Residue replacements in a minibinder against GldH

The starting design is a 68-residue minibinder that lies against the gliding motility lipoprotein GldH of Portibacter, touching it mainly through loops. All structures and binding outcomes here are computed predictions, not measurements.

Target sequence: MRKWIGFSLLVFLIACNNDVYYKQSYAIPSSGWEYDTPATFEFNVDDLETYFDLILDVDHSIDYVYENTYVKIHTTFPSGEKITDQVSLQLADDLDQWEGKCSGTNCTVSILLQNRVFFKEAGKHIIEIEQFNRVEPLMGINSLELKIVNAEK

Starting binder sequence: QILAIKRPNAPPFRIKPSALAKLSPEERREYREQMDAYIAKNGKPPDKRENGYDILGQPYPGSEAAAQ

Backbone model:
């Protein structure tokens, strides 16, 4: 009796991850997040017909002392056009509860940056996320992960 | 220093209650003064969250254009 059947099941499991269009992590130095070192994400777009969500995962220390962090998000399109938005990333509520999931010394929160949009331009996009707070370096932010996911589900 | 002002045109942080409780009375007064100065200048507290940002330069479902 041939054992071909076992290999078919493995291929099936790999197909379950096809809704992630782009994912990249950017590590913040343990010395802190400086103004002039934005988290930088580059990705190419070849699909102008699928709705996407843009999600930012923030990994932070449980010793982080603020409820939020302000960022400026700079988006550069393939045409060279650039736009900037200021965003307050909420990490805790005003009842001292973390918004994300905490394990050991770290918490991770998923923040929806953009909901159900088409890309208007094909080609390379650059997203630069700079910390826009009154303190430098900003301590306690460990990494940012940008995810672009299919929103048709 | 969690109350430093290196970039005064940025909004003030919101300090967590547990961290605020560890500040001296003078530090709590300084925090309150920074927040009050921002409110006086801007007419409202610093924004907590701005969901549905237009980081791709276009309206998204639930925008004013979609409501019309």
């Amino acid at each position: 009796m041939r054992k071909w059947i076992g290999f078919s099941l493995l291929v099936f499991l790999i197909a379950c991850n096809n809704d992630v269009y782009y994912k990249q992590s950017y590590a913040i130095p343990s010395s802190g997040w400086e103004y002039d070192t934005p988290a930088t994400f580059e990705f190419n777009v070849d699909d102008l017909e699928t709705y996407f969500d843009l999600i930012l995962d923030v990994d932070h220390s449980i010793d982080y002392v603020y409820e939020n962090t302000y960022v400026k998000i700079h988006t550069t399109f393939p045409s060279g056009e650039k736009i900037t938005d200021q965003v307050s990333l909420q990490l805790a509520d005003d009842l001292d509860q973390w918004e994300g999931k905490c394990s050991g010394t770290n918490c991770t929160v998923s923040i929806l940056l953009q909901n159900r949009v088409f890309f208007k331009e094909a080609g390379k996009h650059i997203i630069e996320i700079e910390q826009f707070n009154r303190v430098e370096p900003l301590m306690g932010i460990n990494s940012l992960e940008l995810k672009i996911v299919n929103a048709e589900k | 220093q969690i109350l430093a002002i290196k970039r005064p045109n940025a909004p003030p942080f919101r300090i967590k209650p547990s961290a605020l409780a560890k500040l001296s009375p003078e530090e709590r007064r300084e925090y309150r003064e920074q927040m009050d100065a921002y409110i006086a200048k801007n007419g409202k507290p610093p924004d907590k969250r701005e969901n549905g940002y237009d980081i791709l330069g276009q309206p998204y479902p639930g925008s004013e254009a979609a409501a019309q």

The binder's N-terminal segment makes backbone hydrogen bonds with target Val65, Glu67 and Arg134, and sets its Phe13 among target Tyr66, Asn133, Val135 and Leu138. Binder Lys16 and Ser18 engage target Asp96. At a second patch, binder Ile55 and Leu56 rest against target Leu54 and its neighbors.

1. The predicted effect of A10T+F13R+S18E+I55W on binding is severely detrimental. The variant cannot be placed reliably, so its contacts are unknown. Possible causes include a charge in Phe13's partly nonpolar site, repulsion between the new glutamate and target Asp96, and excess bulk at binder position 55. The starting design remains the current lead.

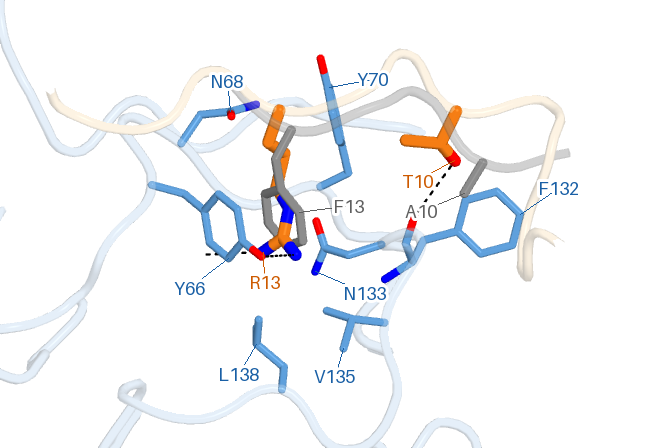
F13R and A10T near target Tyr66, Phe132 and Asn133, with old side chains gray, new ones orange and target residues blue. These views use one predicted model apiece and draw its polar contacts as dashes; the text goes by what most predictions agree on, which may be fewer bonds.

2. The Q1D+I2Y+R7K+P12E variant is assessed next, and its modelled binding is far weaker than the current lead's. No dependable pose emerges. Binder Arg7 ordinarily forms a salt bridge with target Glu130 and bonds to the target's Gln131 backbone. Lysine may not reproduce that arrangement, though the other replacements could equally be responsible.

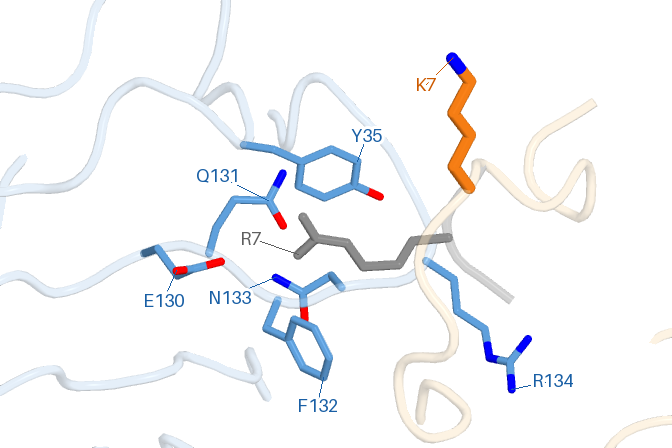
R7K beside target Tyr35, Glu130 and Gln131.

3. The F13H+R14K+S18V+E50R variant's predicted grip on the target is much looser than the current lead's. Its position on the target is uncertain. Valine lacks the hydroxyl that binder Ser18 offers target Asp96, and histidine may fit Phe13's site poorly, but neither effect is isolated.

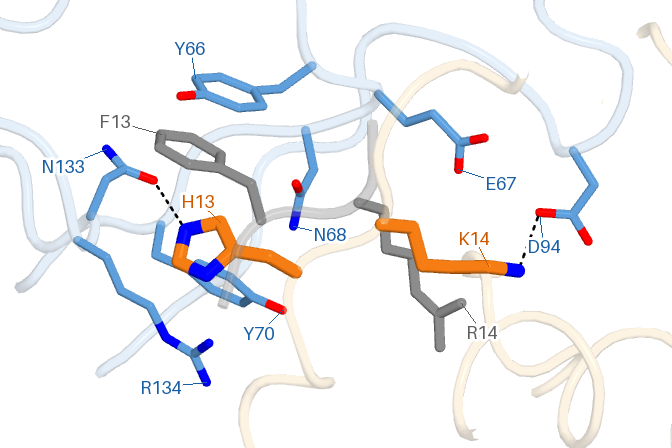
F13H and R14K with target Tyr66, Glu67 and Asn68.

4. Benchmarked against the current lead, I5F+I15L+K48A+P61K ranks lower for predicted binding. Binder Phe5 and Leu15 preserve the packing against target Arg134 and Tyr66, respectively. Binder Ala48 touches target Gln90 but gives up the salt bridge to target Asp94, and binder Lys6 loses its bridge to target Glu136. The cost cannot be traced to one replacement.

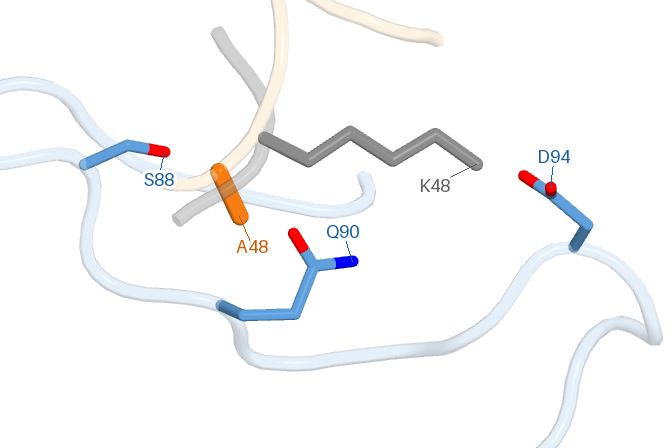
K48A near target Ser88, Gln90 and Asp94.

5. There is reason to expect that R7Q+I15S makes binding much weaker. The complex is too uncertain to inspect. Glutamine removes the charge facing target Glu130, while serine removes most of the nonpolar surface that binder Ile15 lays against target Tyr66, plausibly loosening the N-terminal segment.

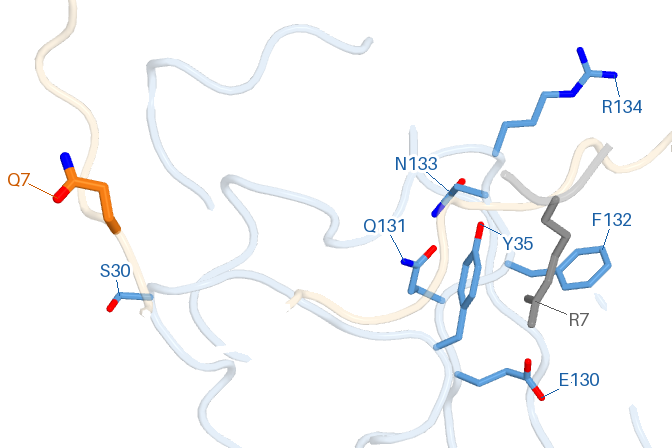
R7Q, overlaid on the earlier design's pose, with target Tyr35, Glu130 and Phe132.

6. Versus the current lead, K48D+Q58L is predicted to be the stronger binder. Binder Gln58 touches target Lys120 and bonds to the backbone of target Phe118; Leu58 instead lies against target Phe118, Phe119 and Lys120, with its backbone bonded to target Gln114. Binder Asp48 has no lasting contact, so the bridge to target Asp94 appears dispensable, and neighboring binder Asp47 now engages target Tyr70 with its side chain. Either the nonpolar packing or this local adjustment could explain the gain. Both replacements are carried forward.

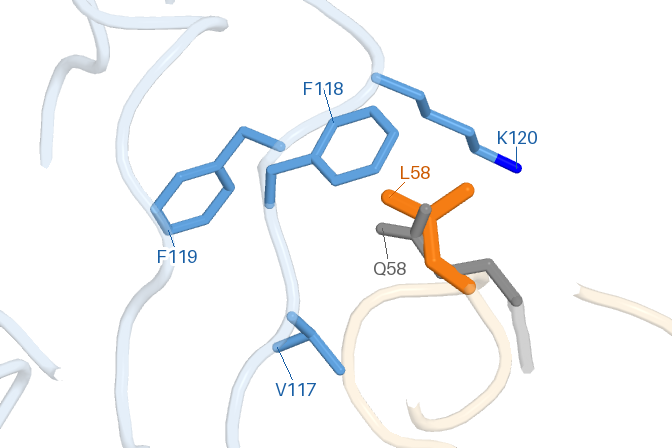
Q58L beside target Phe118, Phe119 and Lys120.

7. The computed effect of K6F+P12Q+G52H+L58M on binding is detrimental. Binder Phe6 still meets target Tyr35 but cannot pair with target Glu136 as lysine does. Binder Gln12 trades a backbone bond to target Tyr70 for a side-chain bond to target Arg134, and binder Met58 contacts target Val117 in place of Phe119. The lost charge pairing may contribute.

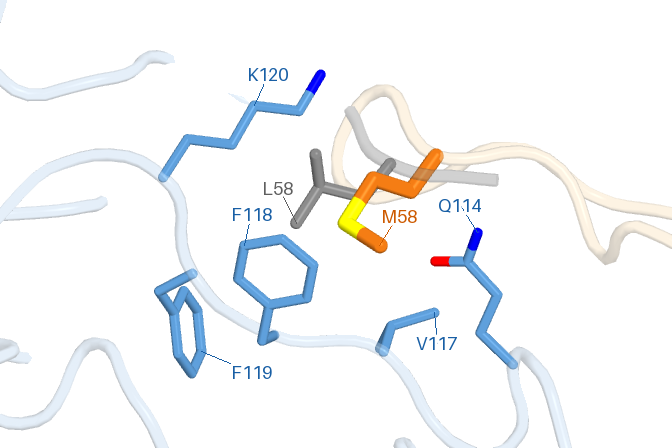
L58M among target Val117, Phe118, Phe119 and Lys120.

8. For S18G+R49L+L56A+L58V, modelled binding is far weaker than the current lead's. No trustworthy pose is found. The replacements remove the hydroxyl that binder Ser18 directs at target Asp96 and the charge that binder Arg49 pairs with target Asp85. They also shorten the binder leucines against target Phe119, so several losses may compound.

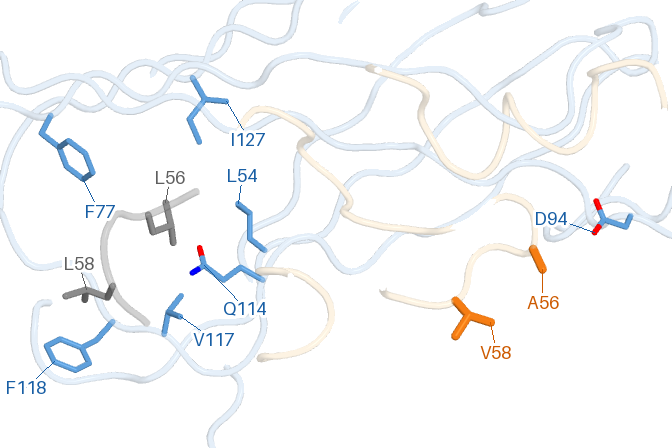
L56A and L58V, superimposed on the earlier design's pose, near target Leu54, Val117 and Phe118.

9. The A4S+F13Y+I15V+D47R variant's grip is predicted to be looser than the current lead's. Binder Tyr13 bonds to the backbone of target Val135 but loses phenylalanine's packing against target Asn68, Thr69, Asn133 and Leu138, suggesting that the longer side chain sits differently. Binder Val15 keeps contact with target Tyr66, whereas binder Arg47 forfeits aspartate's hydrogen bonds to target Tyr70 and Ser88.

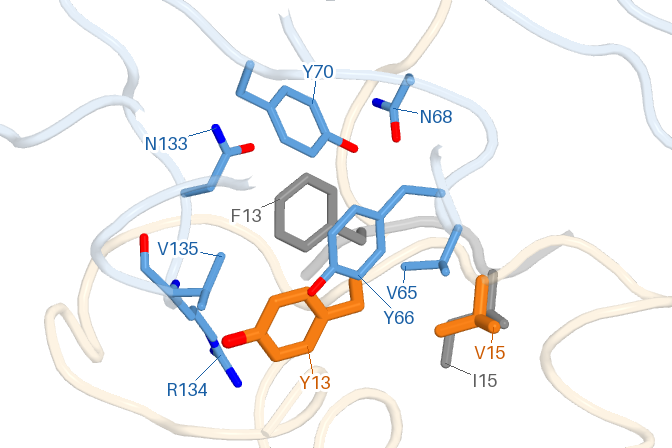
F13Y and I15V with target Tyr66, Arg134 and Val135.

10. Set against the current lead, N9Y+P11D+D47N+Y60S ranks lower for computed binding. Binder Tyr9 gains packing against target Phe132, but binder Asp11 loses proline's contact with that ring and with target Gln86. Binder Asn47 still bonds to target Ser88, while binder Arg49 loses its bridge to target Asp85. A carboxylate may suit the aromatic surroundings of binder position 11 less well than proline.

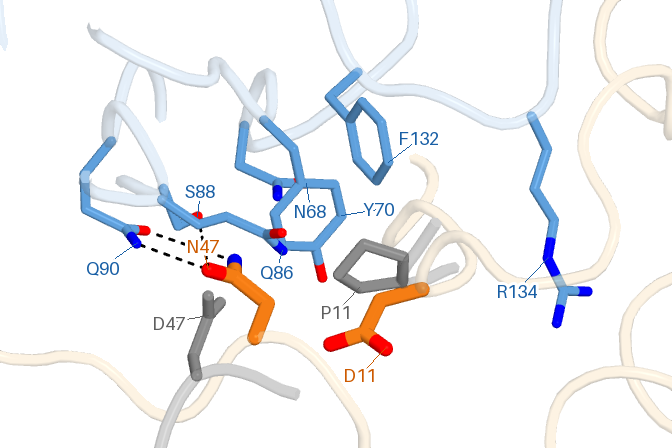
D47N and P11D near target Tyr70, Ser88, Gln90 and Phe132.

11. K16R+D54Q is expected to make binding weaker. Binder Arg16 keeps lysine's contacts, including the salt bridge to target Asp96, and adds a bond to the backbone of target Tyr64, so its contacts do not explain the decline. The cost may lie elsewhere: binder Gln54 loses the backbone bond to target Asp85, and binder Arg14 its bridge to target Glu67.

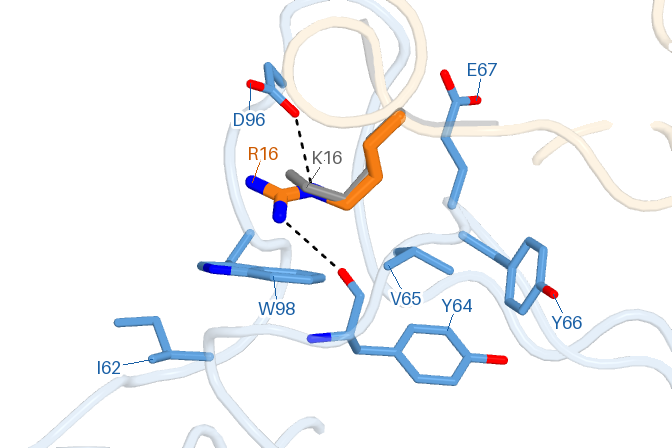
K16R among target Tyr64, Glu67, Asp96 and Trp98.

12. Compared with the current lead, I5V+K16Q+S18F+Y60R is predicted to be much the weaker binder. Binder Gln16 retains only target Trp98, losing the salt bridge to target Asp96 and the backbone pairing with target Val65. Binder Phe18 abandons serine's bonds to that aspartate and only grazes target Ile62 and Tyr64. Together these losses suggest that an important anchor has come loose.

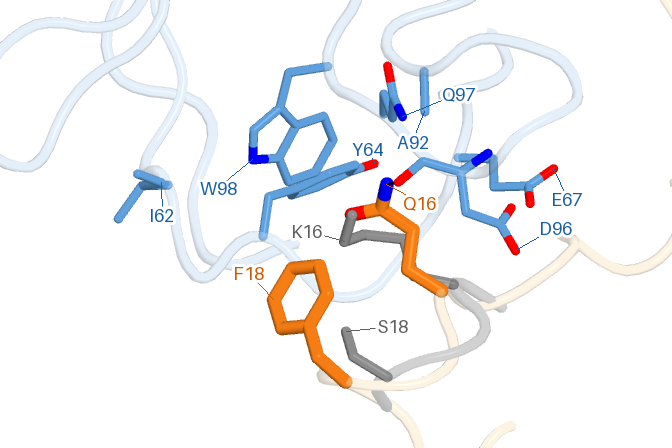
K16Q and S18F near target Tyr64, Asp96 and Trp98.

13. The modelled effect of K6D+P8E on binding is unfavorable. Binder Asp6 keeps the backbone pairing with target Arg134 but loses the salt bridge to target Glu136. Binder Glu8, like proline, scarcely reaches the target. Added negative charge near target Glu136 may be unwelcome, although binder Leu58 also loses its hold on target Gln114, Phe118 and Lys120.

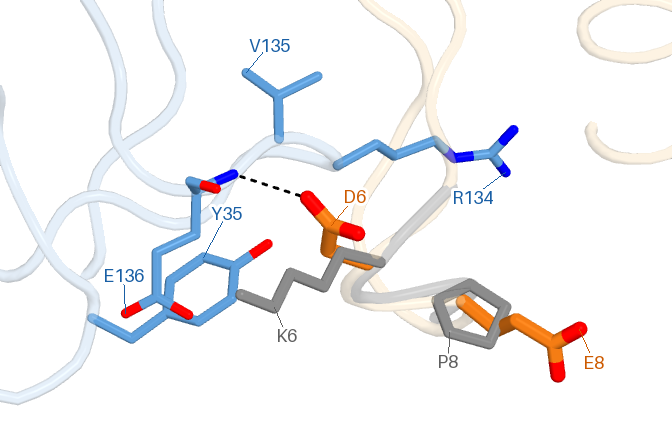
K6D and P8E with target Tyr35, Arg134 and Glu136.

14. The variant assessed here is R7N+N9D+F13Q+P17K, and its predicted binding is stronger than the current lead's. Where phenylalanine only packs, binder Gln13 hydrogen-bonds to target Tyr64, Asn133 and the Asn68 backbone while staying against target Tyr66, apparently satisfying the site's polar groups. Binder Asn7 gives up the bridge to target Glu130 but pairs backbones with target Arg134. Binder Lys17 exchanges proline's packing for hydrogen bonds to target Asp94 and Asp96, and binder Asp9 stays peripheral. No replacement can be credited alone, and all four pass into the current lead.

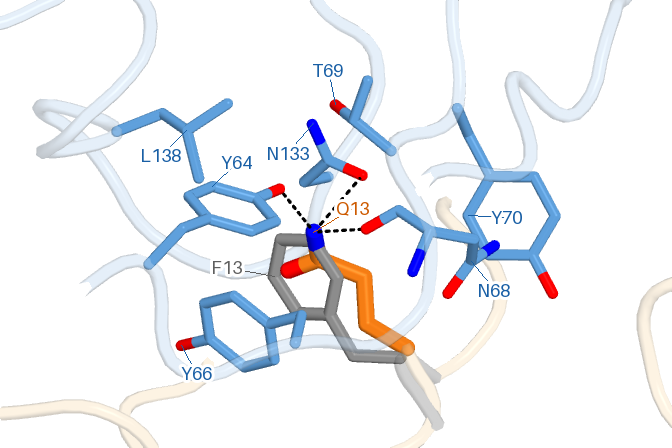
F13Q among target Tyr64, Tyr66, Asn68 and Asn133.

15. The L56F+Y60D variant's computed grip is about as tight as before. Binder Phe56 loses leucine's packing against target Leu54, Val117 and Phe119, and binder Asp60 loses tyrosine's contact with target Arg116. Either these contacts contribute little, or gains such as a bond from binder Gln34 to target Arg134 offset them. Neither replacement is kept.

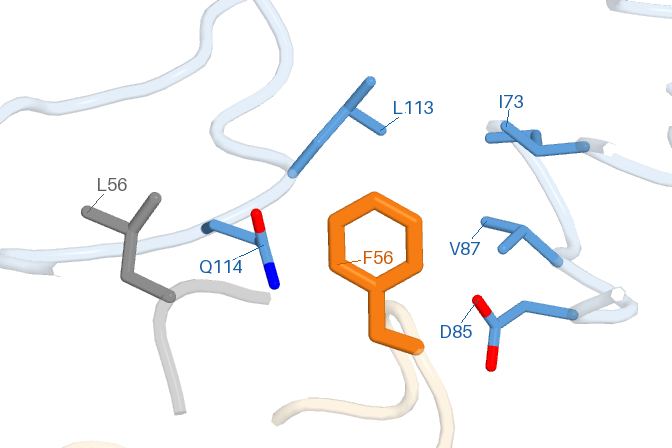
L56F, with the old binder overlaid on the new pose, near target Leu113 and Gln114.

16. Benchmarked against the current lead, D47N+Y53H+L56F+L58V ranks about equally for predicted binding. The pose shifts, and binder positions 53, 56 and 58 no longer hold target Val87, Phe119 and Lys120, respectively. Binder Asn47 preserves hydrogen bonds to target Ser88 and Gln90, and binder Lys16 regains a salt bridge to target Asp96. This tolerance suggests that the N-terminal segment now bears much of the load. The current lead is unchanged.

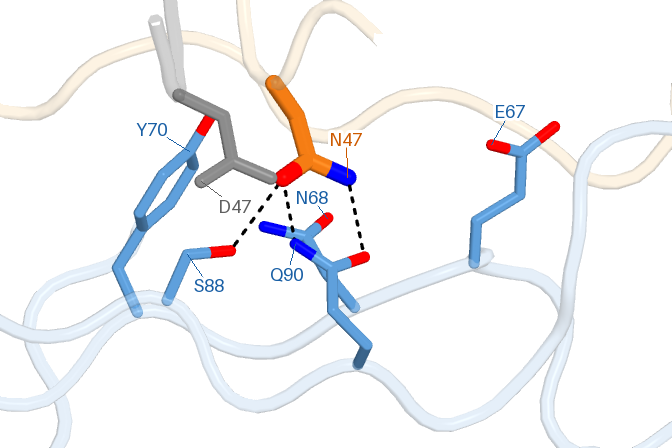
D47N beside target Asn68, Tyr70, Ser88 and Gln90.

17. There is reason to expect that Q1R+A19H+Q34M+Y38V makes binding far weaker. Binder His19 rests against target Val65 just as alanine does, and the other replaced positions have little contact before or after. Binder Ile2 loses packing against target Tyr66, and binder Asp47 against target Tyr70, but the contacts do not readily explain so large a drop.

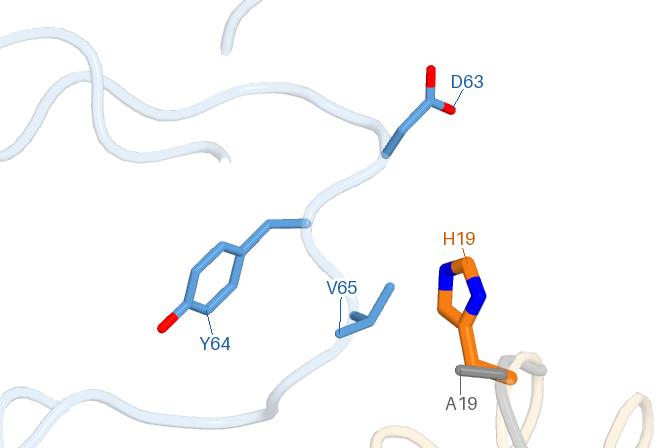
A19H near target Asp63, Tyr64 and Val65.

18. Versus the current lead, A10T+R14Q+S18N+R49K is predicted to be by far the weaker binder. Its placement is unresolved. Glutamine cannot make binder Arg14's salt bridge to target Glu67, and asparagine may not match binder Ser18's fit at target Asp96. Lysine may likewise miss binder Arg49's bonds to target Asp85 and Gln86.

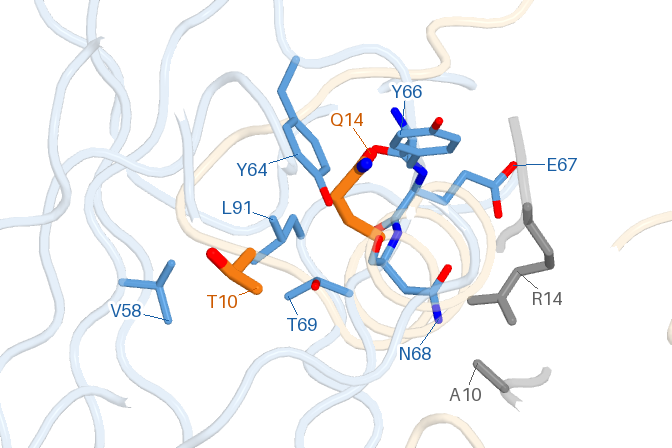
R14Q and A10T, overlaid on the earlier design's pose, with target Tyr66, Glu67 and Asn68.

The best design overall is variant 14, which carries R7N+N9D+F13Q+P17K+K48D+Q58L relative to the start. It is predicted to bind far better than the starting design, and its interface is modelled with confidence.

Final binder sequence: QILAIKNPDAPPQRIKKSALAKLSPEERREYREQMDAYIAKNGKPPDDRENGYDILGLPYPGSEAAAQ

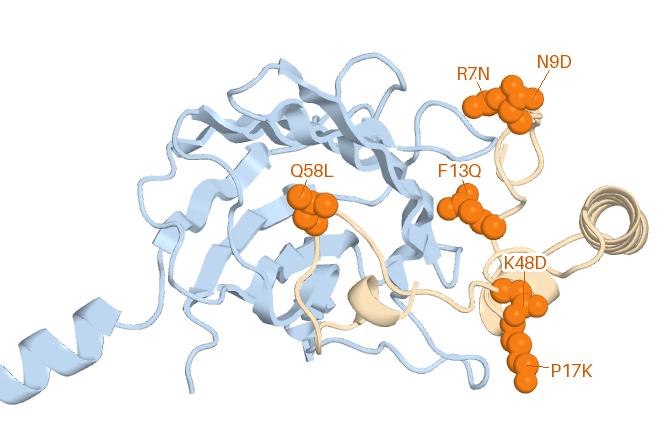
The whole final complex, with the target pale blue, the binder pale orange and side chains that differ from the start as orange spheres.

The predictions favor an N-terminal binder loop whose backbone pairs with target Val65, Glu67 and Arg134. Along the binder they favor Lys6 beside target Glu136, Asn7 against target Tyr35, compact Ala10 and Pro11 against target Phe132, and a neutral, hydrogen-bonding Gln13. These are followed by a positive Arg14 for target Glu67, a nonpolar Ile15 for target Tyr66, and Lys16, Lys17 and a small, hydroxyl-bearing Ser18 around target Asp96.

At the second patch, the models favor a hydrogen-bonding aspartate at binder position 47, with asparagine tolerated in one combination, and a nonpolar binder Ile55 against target Leu54 and Ile73. Binder positions 53, 56, 58 and 60 appear more forgiving in the final design. The predictions argue most consistently against replacing binder Ser18, since every variant that does so fares far worse. They also disfavor variants that alter binder Lys6, Arg14, Ile15 or Lys16, or put arginine, histidine or tyrosine at binder position 13. Because every variant combines replacements, each of these preferences remains an inference.